# Recognition of barrier-to-autointegration factor-like protein by a nanobody

A surface that mixes nonpolar side chains, charges and exposed backbone poses a chemical problem: a binder must cover the oily parts while finding partners for the polar groups it shields from water. One such surface lies around the C-terminal end of mammalian barrier-to-autointegration factor-like protein.

Target sequence: MDHMSPRLRAFLSEPIGEKDVAWVDGISHELAINLVTKGFNKAYVLLGQFLLMHKREAEFQKWLICCCGATEFEARECSNCLKEWCSCFL

Starting nanobody: QVQLQESGGGLVQAGGSLRLSCAASGIAVSSARLAWYRQTPGKQRERIAIILTSGFERYVDSVKGRFTISRDDAKNTMYLQMNSLIPEDTAVYYCNLRDESTPDDPDFWGRGTQVTVSS

Predicted complex (target, then binder):
């Protein structure tokens, strides 16, 4: 059974390229603004942060909540999106 | 330890079909990212199909619509159904399993099976 959101499916359907950070599943408008302010304006920059944390989802989620203002739901969706991208493309 | 064994390769006429199988032991296919690669002499190994643990499938353009990756958890086996074969599909096909349960994401490979498509 495919439980994948349309947003996640769209993100996984092509290379990451120069996509804005708001393309990453789970990123609300408000969270996107916070991320851009902190220099995470592109999806690949946020992916870089995830990889720097060794794809450790719990650690990444805590950072996103604590330092970027994400909700727990946003953090889980974003983390899953980046994990699935890594599984698909790396 | 994890072992992968391919079968189902061979000689087939253009327009024909083949079904490749890859039996796994030492890990459940349901818990891993699975992929098929192919390689022609003198070229790098190309990943042509993947299926994620979530069930998401991705294909390269050259096989999209003709090839289907799947798995049978009860038989602990992954498959590649190859339809409408063309001579350009001639290659050694390898199954690949990535164990994503650990941070290292180790890859395991089959030995390869030859597929030859005659005109």
């Amino acid at each position: 059974m495919d439980h994948m959101s349309p947003r996640l499916r769209a993100f996984l359907s092509e290379p990451i390229g120069e996509k804005d950070v708001a393309w990453v599943d789970g990123i609300s408008h408000e969270l996107a603004i916070n991320l851009v302010t902190k220099g995470f304006n592109k999806a690949y920059v946020l992916l870089g942060q995830f990889l720097l944390m060794h794809k450790r989802e719990a650690e990444f989620q805590k950072w996103l909540i604590c330092c970027c203002g994400a909700t727990e739901f946003e953090a889980r969706e974003c983390s899953n999106c980046l994990k699935e991208w890594c599984s698909c493309f790396l | 330890q994890v072992q992968l064994q391919e079968s189902g390769g061979g000689l087939v006429q253009a327009g024909g079909s083949l079904r490749l199988s890859c039996a796994a032991s030492g890990i459940a296919v349901s818990s891993a990212r699975l992929a098929w690669y192919r390689q022609t002499p003198g070229k790098q190994r190309e990943r042509i199909a993947i299926i994620l643990t979530s069930g998401f499938e991705r294909y390269v353009d050259s096989v999209k619509g003709r090839f289907t990756i799947s798995r049978d958890d009860a038989k602990n086996t992954m498959y590649l159904q190859m339809n409408s074969l063309i001579p350009e599909d001639t290659a050694v096909y390898y199954c690949n399993l990535r164990d994503e349960s650990t941070p290292d994401d180790p890859d395991f490979w089959g030995r390869g099976t030859q597929v030859t498509v005659s005109s």

Numbering runs sequentially along each chain, not by an antibody scheme. All structures and binding effects here are computed, not measured, and may be mistaken.

At the start, the binder's CDR2 loop covers target Cys88 and its neighbours. Binder Arg33 (CDR1), Arg47 (framework) and Arg98 (CDR3) hydrogen-bond to the backbone of the target's terminal Leu90, and CDR3 also reaches target Ser87 and Lys55. Each step is compared with the reference, the best design so far.

## Step 1: Pro103→Glu and Asp105→Glu

Here Pro103→Glu and Asp105→Glu, both in CDR3, raise predicted binding. Where proline only grazes target Lys55, Glu103 forms a salt bridge with target Arg56, while Glu105 preserves the bridge to Lys55. The extra ion pair is a plausible cause, though neither swap is tested alone. Both are carried forward.

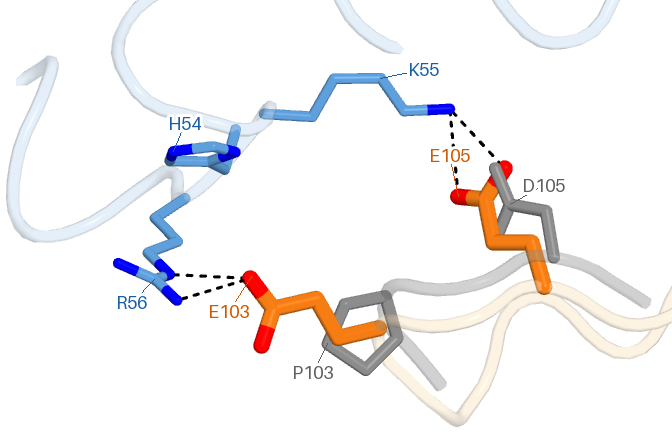
Pro103→Glu and Asp105→Glu beside target His54, Lys55 and Arg56, with old side chains gray, new ones orange and target residues blue. Dashes in these pictures mark polar contacts in a single prediction; only those that persist from model to model count as bonds in the text.

## Step 2: Ile50→Leu, Phe56→Trp and Arg58→Asp

After Ile50→Leu, Phe56→Trp and Arg58→Asp in CDR2, the computed affinity is about the same. Leu50 still rests on target Cys88, while Trp56 trades that residue for target Ser13. Asp58 gives up arginine's packing and its hydrogen bonds to the target backbone at Leu12 and Ser13. Gains and losses may cancel, and the reference stands.

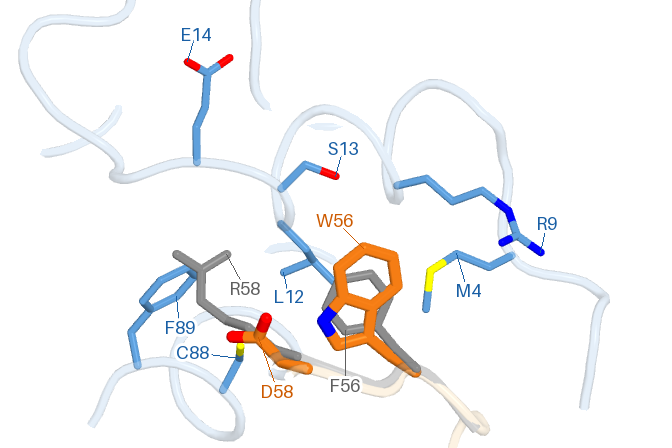
Phe56→Trp and Arg58→Asp near target Met4, Arg9, Leu12, Ser13, Cys88 and Phe89.

## Step 3: Leu52→Tyr, Phe56→Leu and Arg98→Phe

The combination of Leu52→Tyr, Phe56→Leu and Arg98→Phe seems to hurt predicted binding badly. The original residues supply CDR2 packing around target Cys88 and a hydrogen bond to target Leu90. The variant cannot be placed reliably, so its contacts offer no explanation. It is set aside.

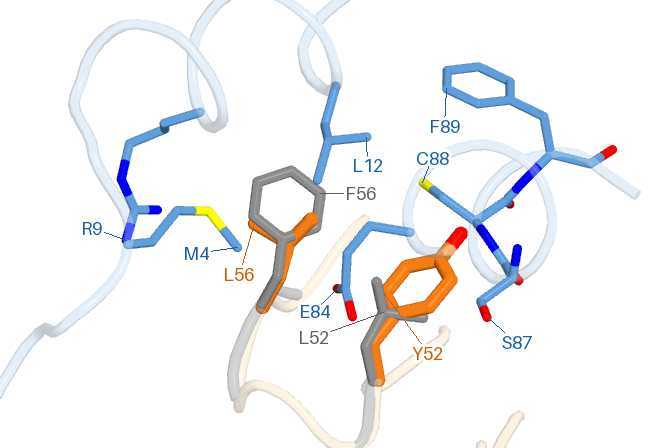
Phe56→Leu and Leu52→Tyr, overlaid on the earlier pose, near target Met4, Leu12, Ser87 and Cys88.

## Step 4: Leu52→Ile

Leu52→Ile is modelled as a probable improvement in binding. This CDR2 side chain keeps its contacts with target Ser87 and Cys88 and adds Glu84, suggesting that branching nearer the backbone fits this helix better. Binder Arg33 also moves its hydrogen bond from the target's Leu90 backbone to that of Ser87. The swap is kept.

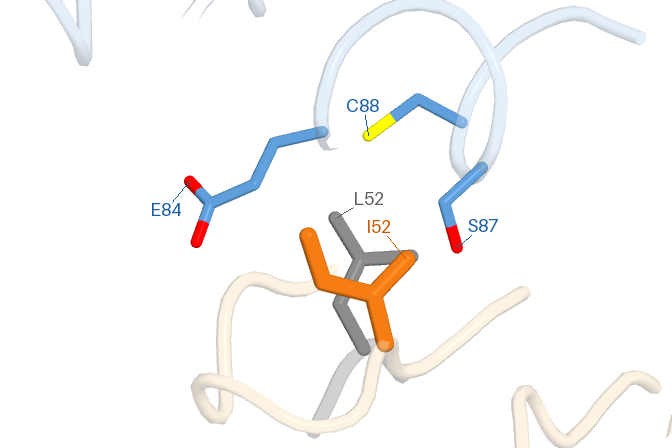
Leu52→Ile beside target Glu84, Ser87 and Cys88.

## Step 5: Leu34→Ala

In comparison to the reference, the binder carrying Leu34→Ala shows essentially no change in predicted affinity. Neither side chain at this CDR1 position makes lasting contact with the target, which probably explains the indifference. Leucine stays.

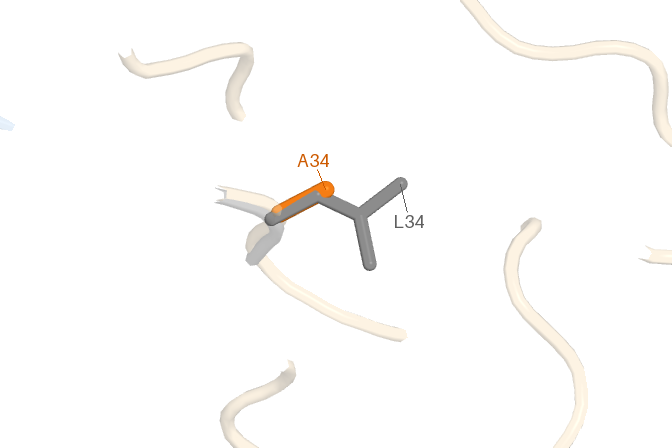
Leu34→Ala, with no target residue close enough to draw.

## Step 6: Phe56→Leu

Relative to the reference, Phe56→Leu makes the modelled interaction far weaker. The CDR2 ring spans target Met4, Leu12 and Cys88, whereas leucine reaches only Met4. A broad aromatic face appears necessary to bridge the target's N-terminal and C-terminal segments, consistent with the tolerance of tryptophan in step 2. Phenylalanine stays.

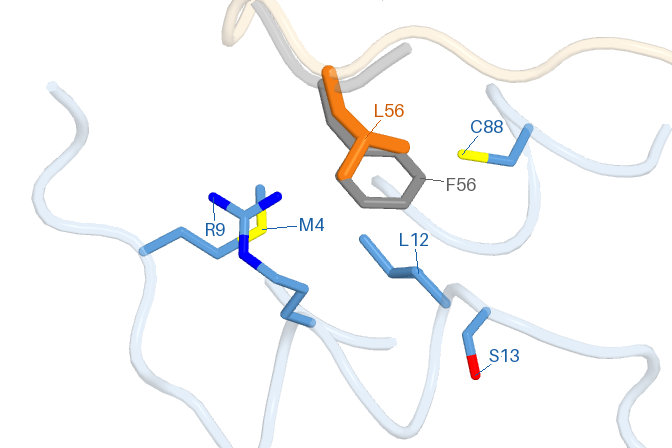
Phe56→Leu among target Met4, Arg9, Leu12, Ser13 and Cys88.

## Step 7: Ile50→Leu, Arg58→Leu and Asp107→Glu

Here Ile50→Leu, Arg58→Leu and Asp107→Glu raise computed binding. In CDR2, Leu50 remains on target Cys88, Leu58 adds target Ser13 to its Phe89 contact, and Phe56 gains target Arg9. Position 107 in CDR3 has no persistent partner before or after. Wider packing may outweigh the loss of two hydrogen bonds from binder Arg33 and Arg47, but no single swap can be credited. All three join the reference.

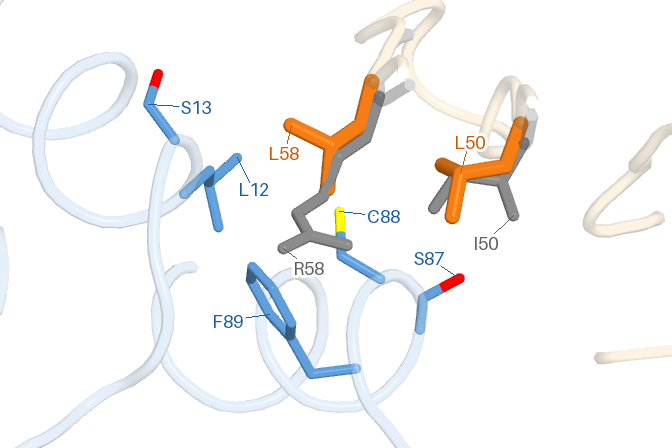
Arg58→Leu and Ile50→Leu near target Leu12, Ser13, Ser87, Cys88 and Phe89.

## Step 8: Arg33→Ala, Ile52→Val and Leu58→Val

After Arg33→Ala, Ile52→Val and Leu58→Val, the expected affinity is much lower. Ala33 loses only glancing contacts, but Val52 no longer reaches target Glu84, and Val58 leaves target Ser13 and Phe89 for Cys88. The shorter side chains may together cover too little surface. None is kept.

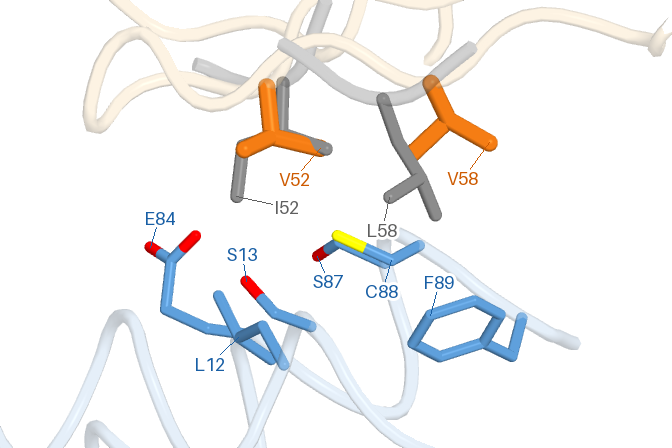
Ile52→Val and Leu58→Val near target Ser13, Glu84, Ser87, Cys88 and Phe89.

## Step 9: Glu100→Ile

The Glu100→Ile swap seems to hurt modelled binding severely. The CDR3 glutamate hydrogen-bonds to target Ser87, which isoleucine merely brushes. The serine apparently loses a polar partner and receives little packing in return. Glutamate stays.

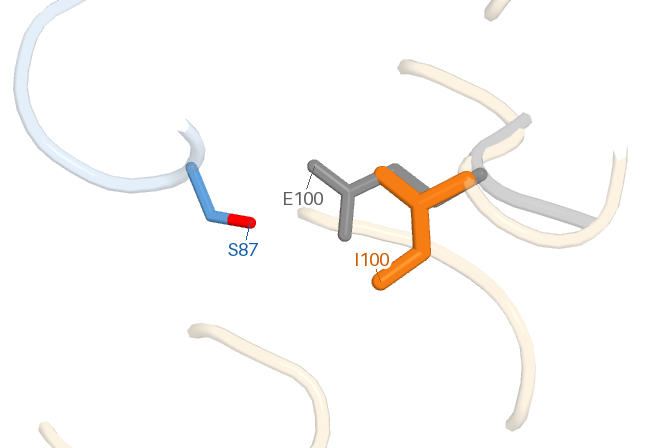
Glu100→Ile beside target Ser87.

## Step 10: Ser54→Ile, Leu58→Trp and Glu103→Met

For Ser54→Ile, Leu58→Trp and Glu103→Met, the prediction is a probable large impairment. Ile54 in CDR2 lies against target Met4 and Glu84 but lacks serine's hydrogen bond to the latter. Trp58 loses leucine's packing, and Met103 touches target Arg56 without a salt bridge. Any of these losses could matter, and the reference stands.

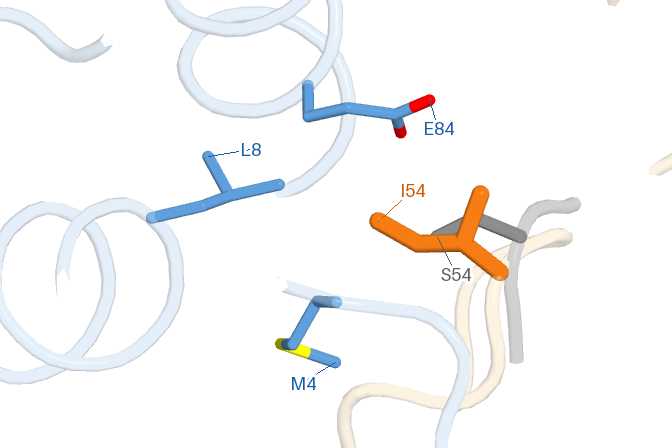
Ser54→Ile near target Met4, Leu8 and Glu84.

## Step 11: Phe56→Leu, Glu100→Thr and Glu105→Gln

In comparison to the reference, the binder carrying Phe56→Leu, Glu100→Thr and Glu105→Gln shows a large loss of predicted affinity. No trustworthy pose emerges, so the new contacts are unknown. Phe56→Leu is already costly alone, and the other swaps shorten the partner of target Ser87 and neutralize that of target Lys55. All are dropped.

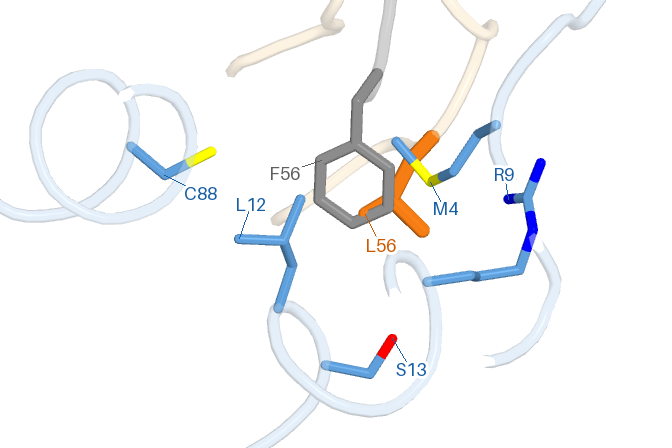
Phe56→Leu with target Met4, Arg9, Leu12, Ser13 and Cys88.

## Step 12: Ser54→Gly, Leu58→Arg and Glu103→Asp

Relative to the reference, Ser54→Gly, Leu58→Arg and Glu103→Asp make the computed interaction much weaker. Gly54 loses the bond to target Glu84, Arg58 trades target Ser13 for Cys88, and Asp103 appears too short to pair with target Arg56. New bonds from binder Arg33 and Arg47 to the target backbone evidently do not compensate. The reference is unchanged.

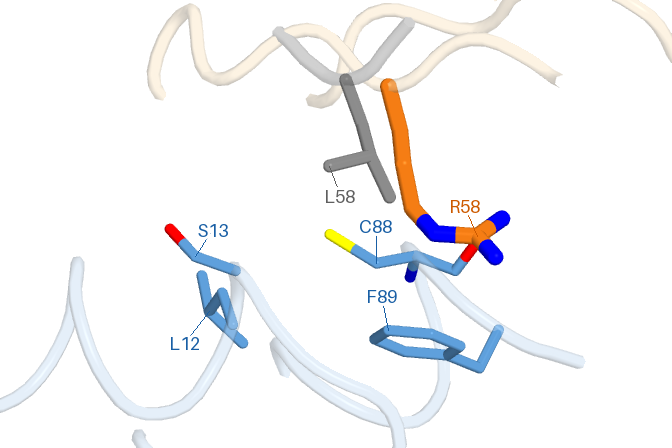
Leu58→Arg near target Leu12, Ser13, Cys88 and Phe89.

## Step 13: Ile52→Phe and Ser54→Thr

Here Ile52→Phe and Ser54→Thr sharply lower predicted binding. Both original residues meet target Glu84, so added bulk may crowd that helix, but without a dependable pose this is conjecture. Neither swap is kept.

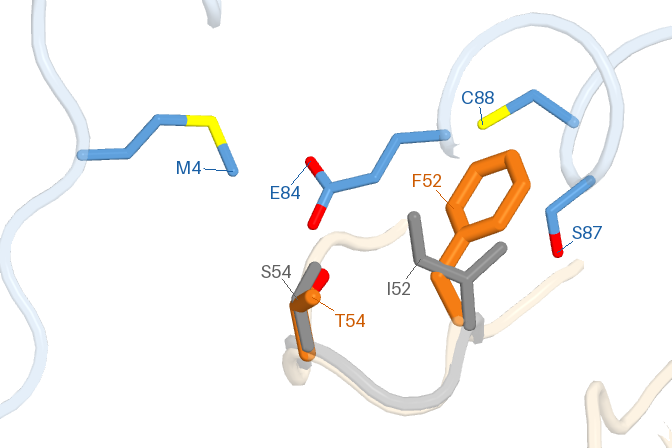
Ile52→Phe and Ser54→Thr, overlaid on the earlier pose, near target Met4, Glu84, Ser87 and Cys88.

## Step 14: Ser54→Lys

After Ser54→Lys, the modelled affinity is lower. Lysine lies against target Glu84 but forms neither a salt bridge nor serine's hydrogen bond, and binder Leu58 loses target Ser13. Opposite charge seems insufficient without suitable geometry. Serine stays.

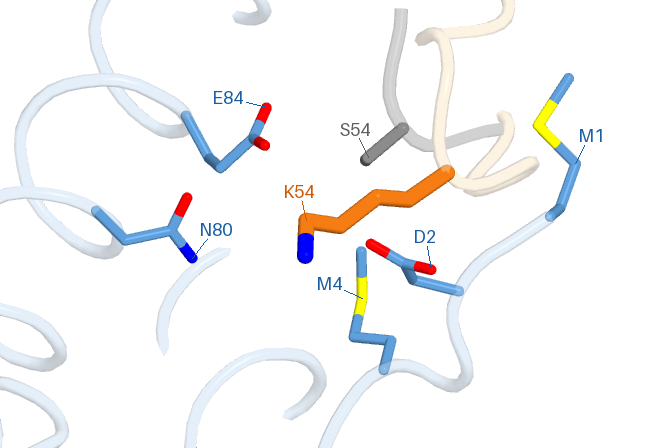
Ser54→Lys near target Met1, Asp2, Met4, Asn80 and Glu84.

## Step 15: Ile52→Ser

The Ile52→Ser swap seems to hurt computed binding greatly. Serine gains a hydrogen bond to target Glu84 but surrenders packing across Glu84, Ser87 and Cys88. One polar bond is apparently a poor exchange for that nonpolar cover. Isoleucine stays.

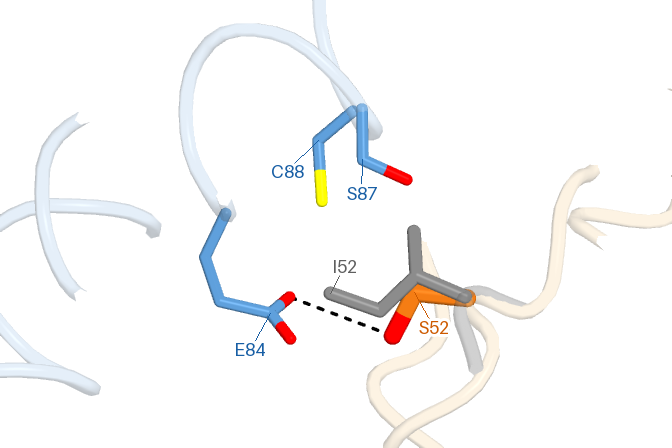
Ile52→Ser beside target Glu84, Ser87 and Cys88.

## Step 16: Ser54→Glu

Ser54→Glu is modelled as a probable impairment, and a large one. The hydrogen bond to target Glu84 gives way to two negative charges in close approach. Their repulsion may explain why glutamate fares worse than lysine. The swap is dropped.

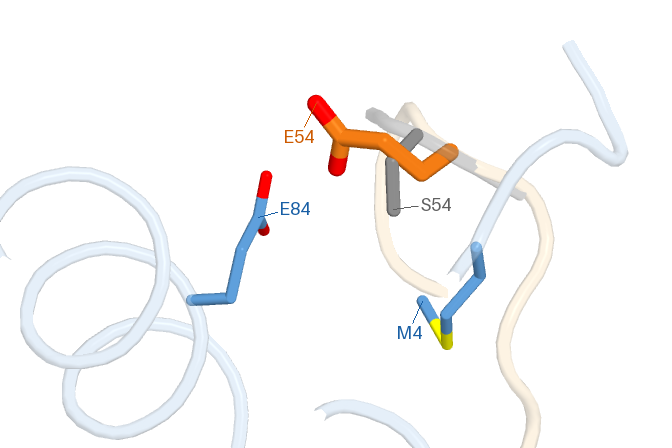
Ser54→Glu beside target Met4 and Glu84.

## What the target asks of a binder

The best design is that of step 7, predicted to bind far better than the start, with a confidently modelled interface. It carries Ile50→Leu, Leu52→Ile, Arg58→Leu, Pro103→Glu, Asp105→Glu and Asp107→Glu.

Final nanobody: QVQLQESGGGLVQAGGSLRLSCAASGIAVSSARLAWYRQTPGKQRERIALIITSGFELYVDSVKGRFTISRDDAKNTMYLQMNSLIPEDTAVYYCNLRDESTEDEPEFWGRGTQVTVSS

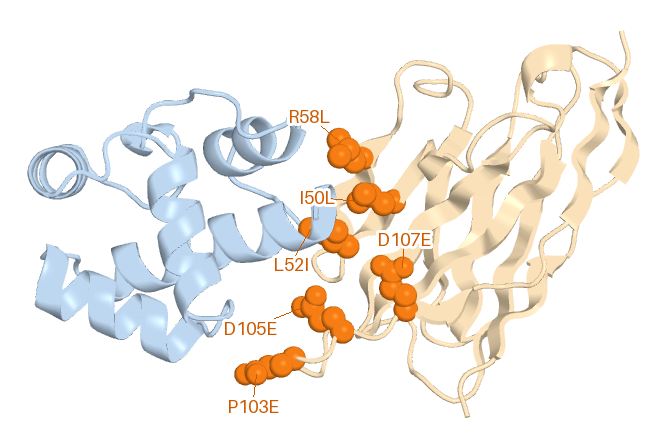
The final complex, with the target pale blue, the binder pale orange and side chains that differ from the start as orange spheres.

The predictions favor a nonpolar CDR2 core: aromatic Phe56 across target Met4, Arg9, Leu12 and Cys88, and Ile52 along target Glu84, Ser87 and Cys88. Binder Leu50 on target Cys88 and binder Leu58 on target Ser13 and Phe89 complete it, though their support comes only from combined swaps.

Around this core they favor matched polar partners: the small hydroxyl of binder Ser54 for target Glu84, and the carboxylate of binder Glu100 for target Ser87. On less direct evidence, binder Glu103 and Glu105 suit target Arg56 and Lys55, while binder Arg47 and Arg98 hold the target's C-terminal backbone.

They disfavor replacing the binder's ring at 56 with leucine, putting a small polar residue at 52, making 100 nonpolar, or placing a long charged side chain, especially an acidic one, at 54.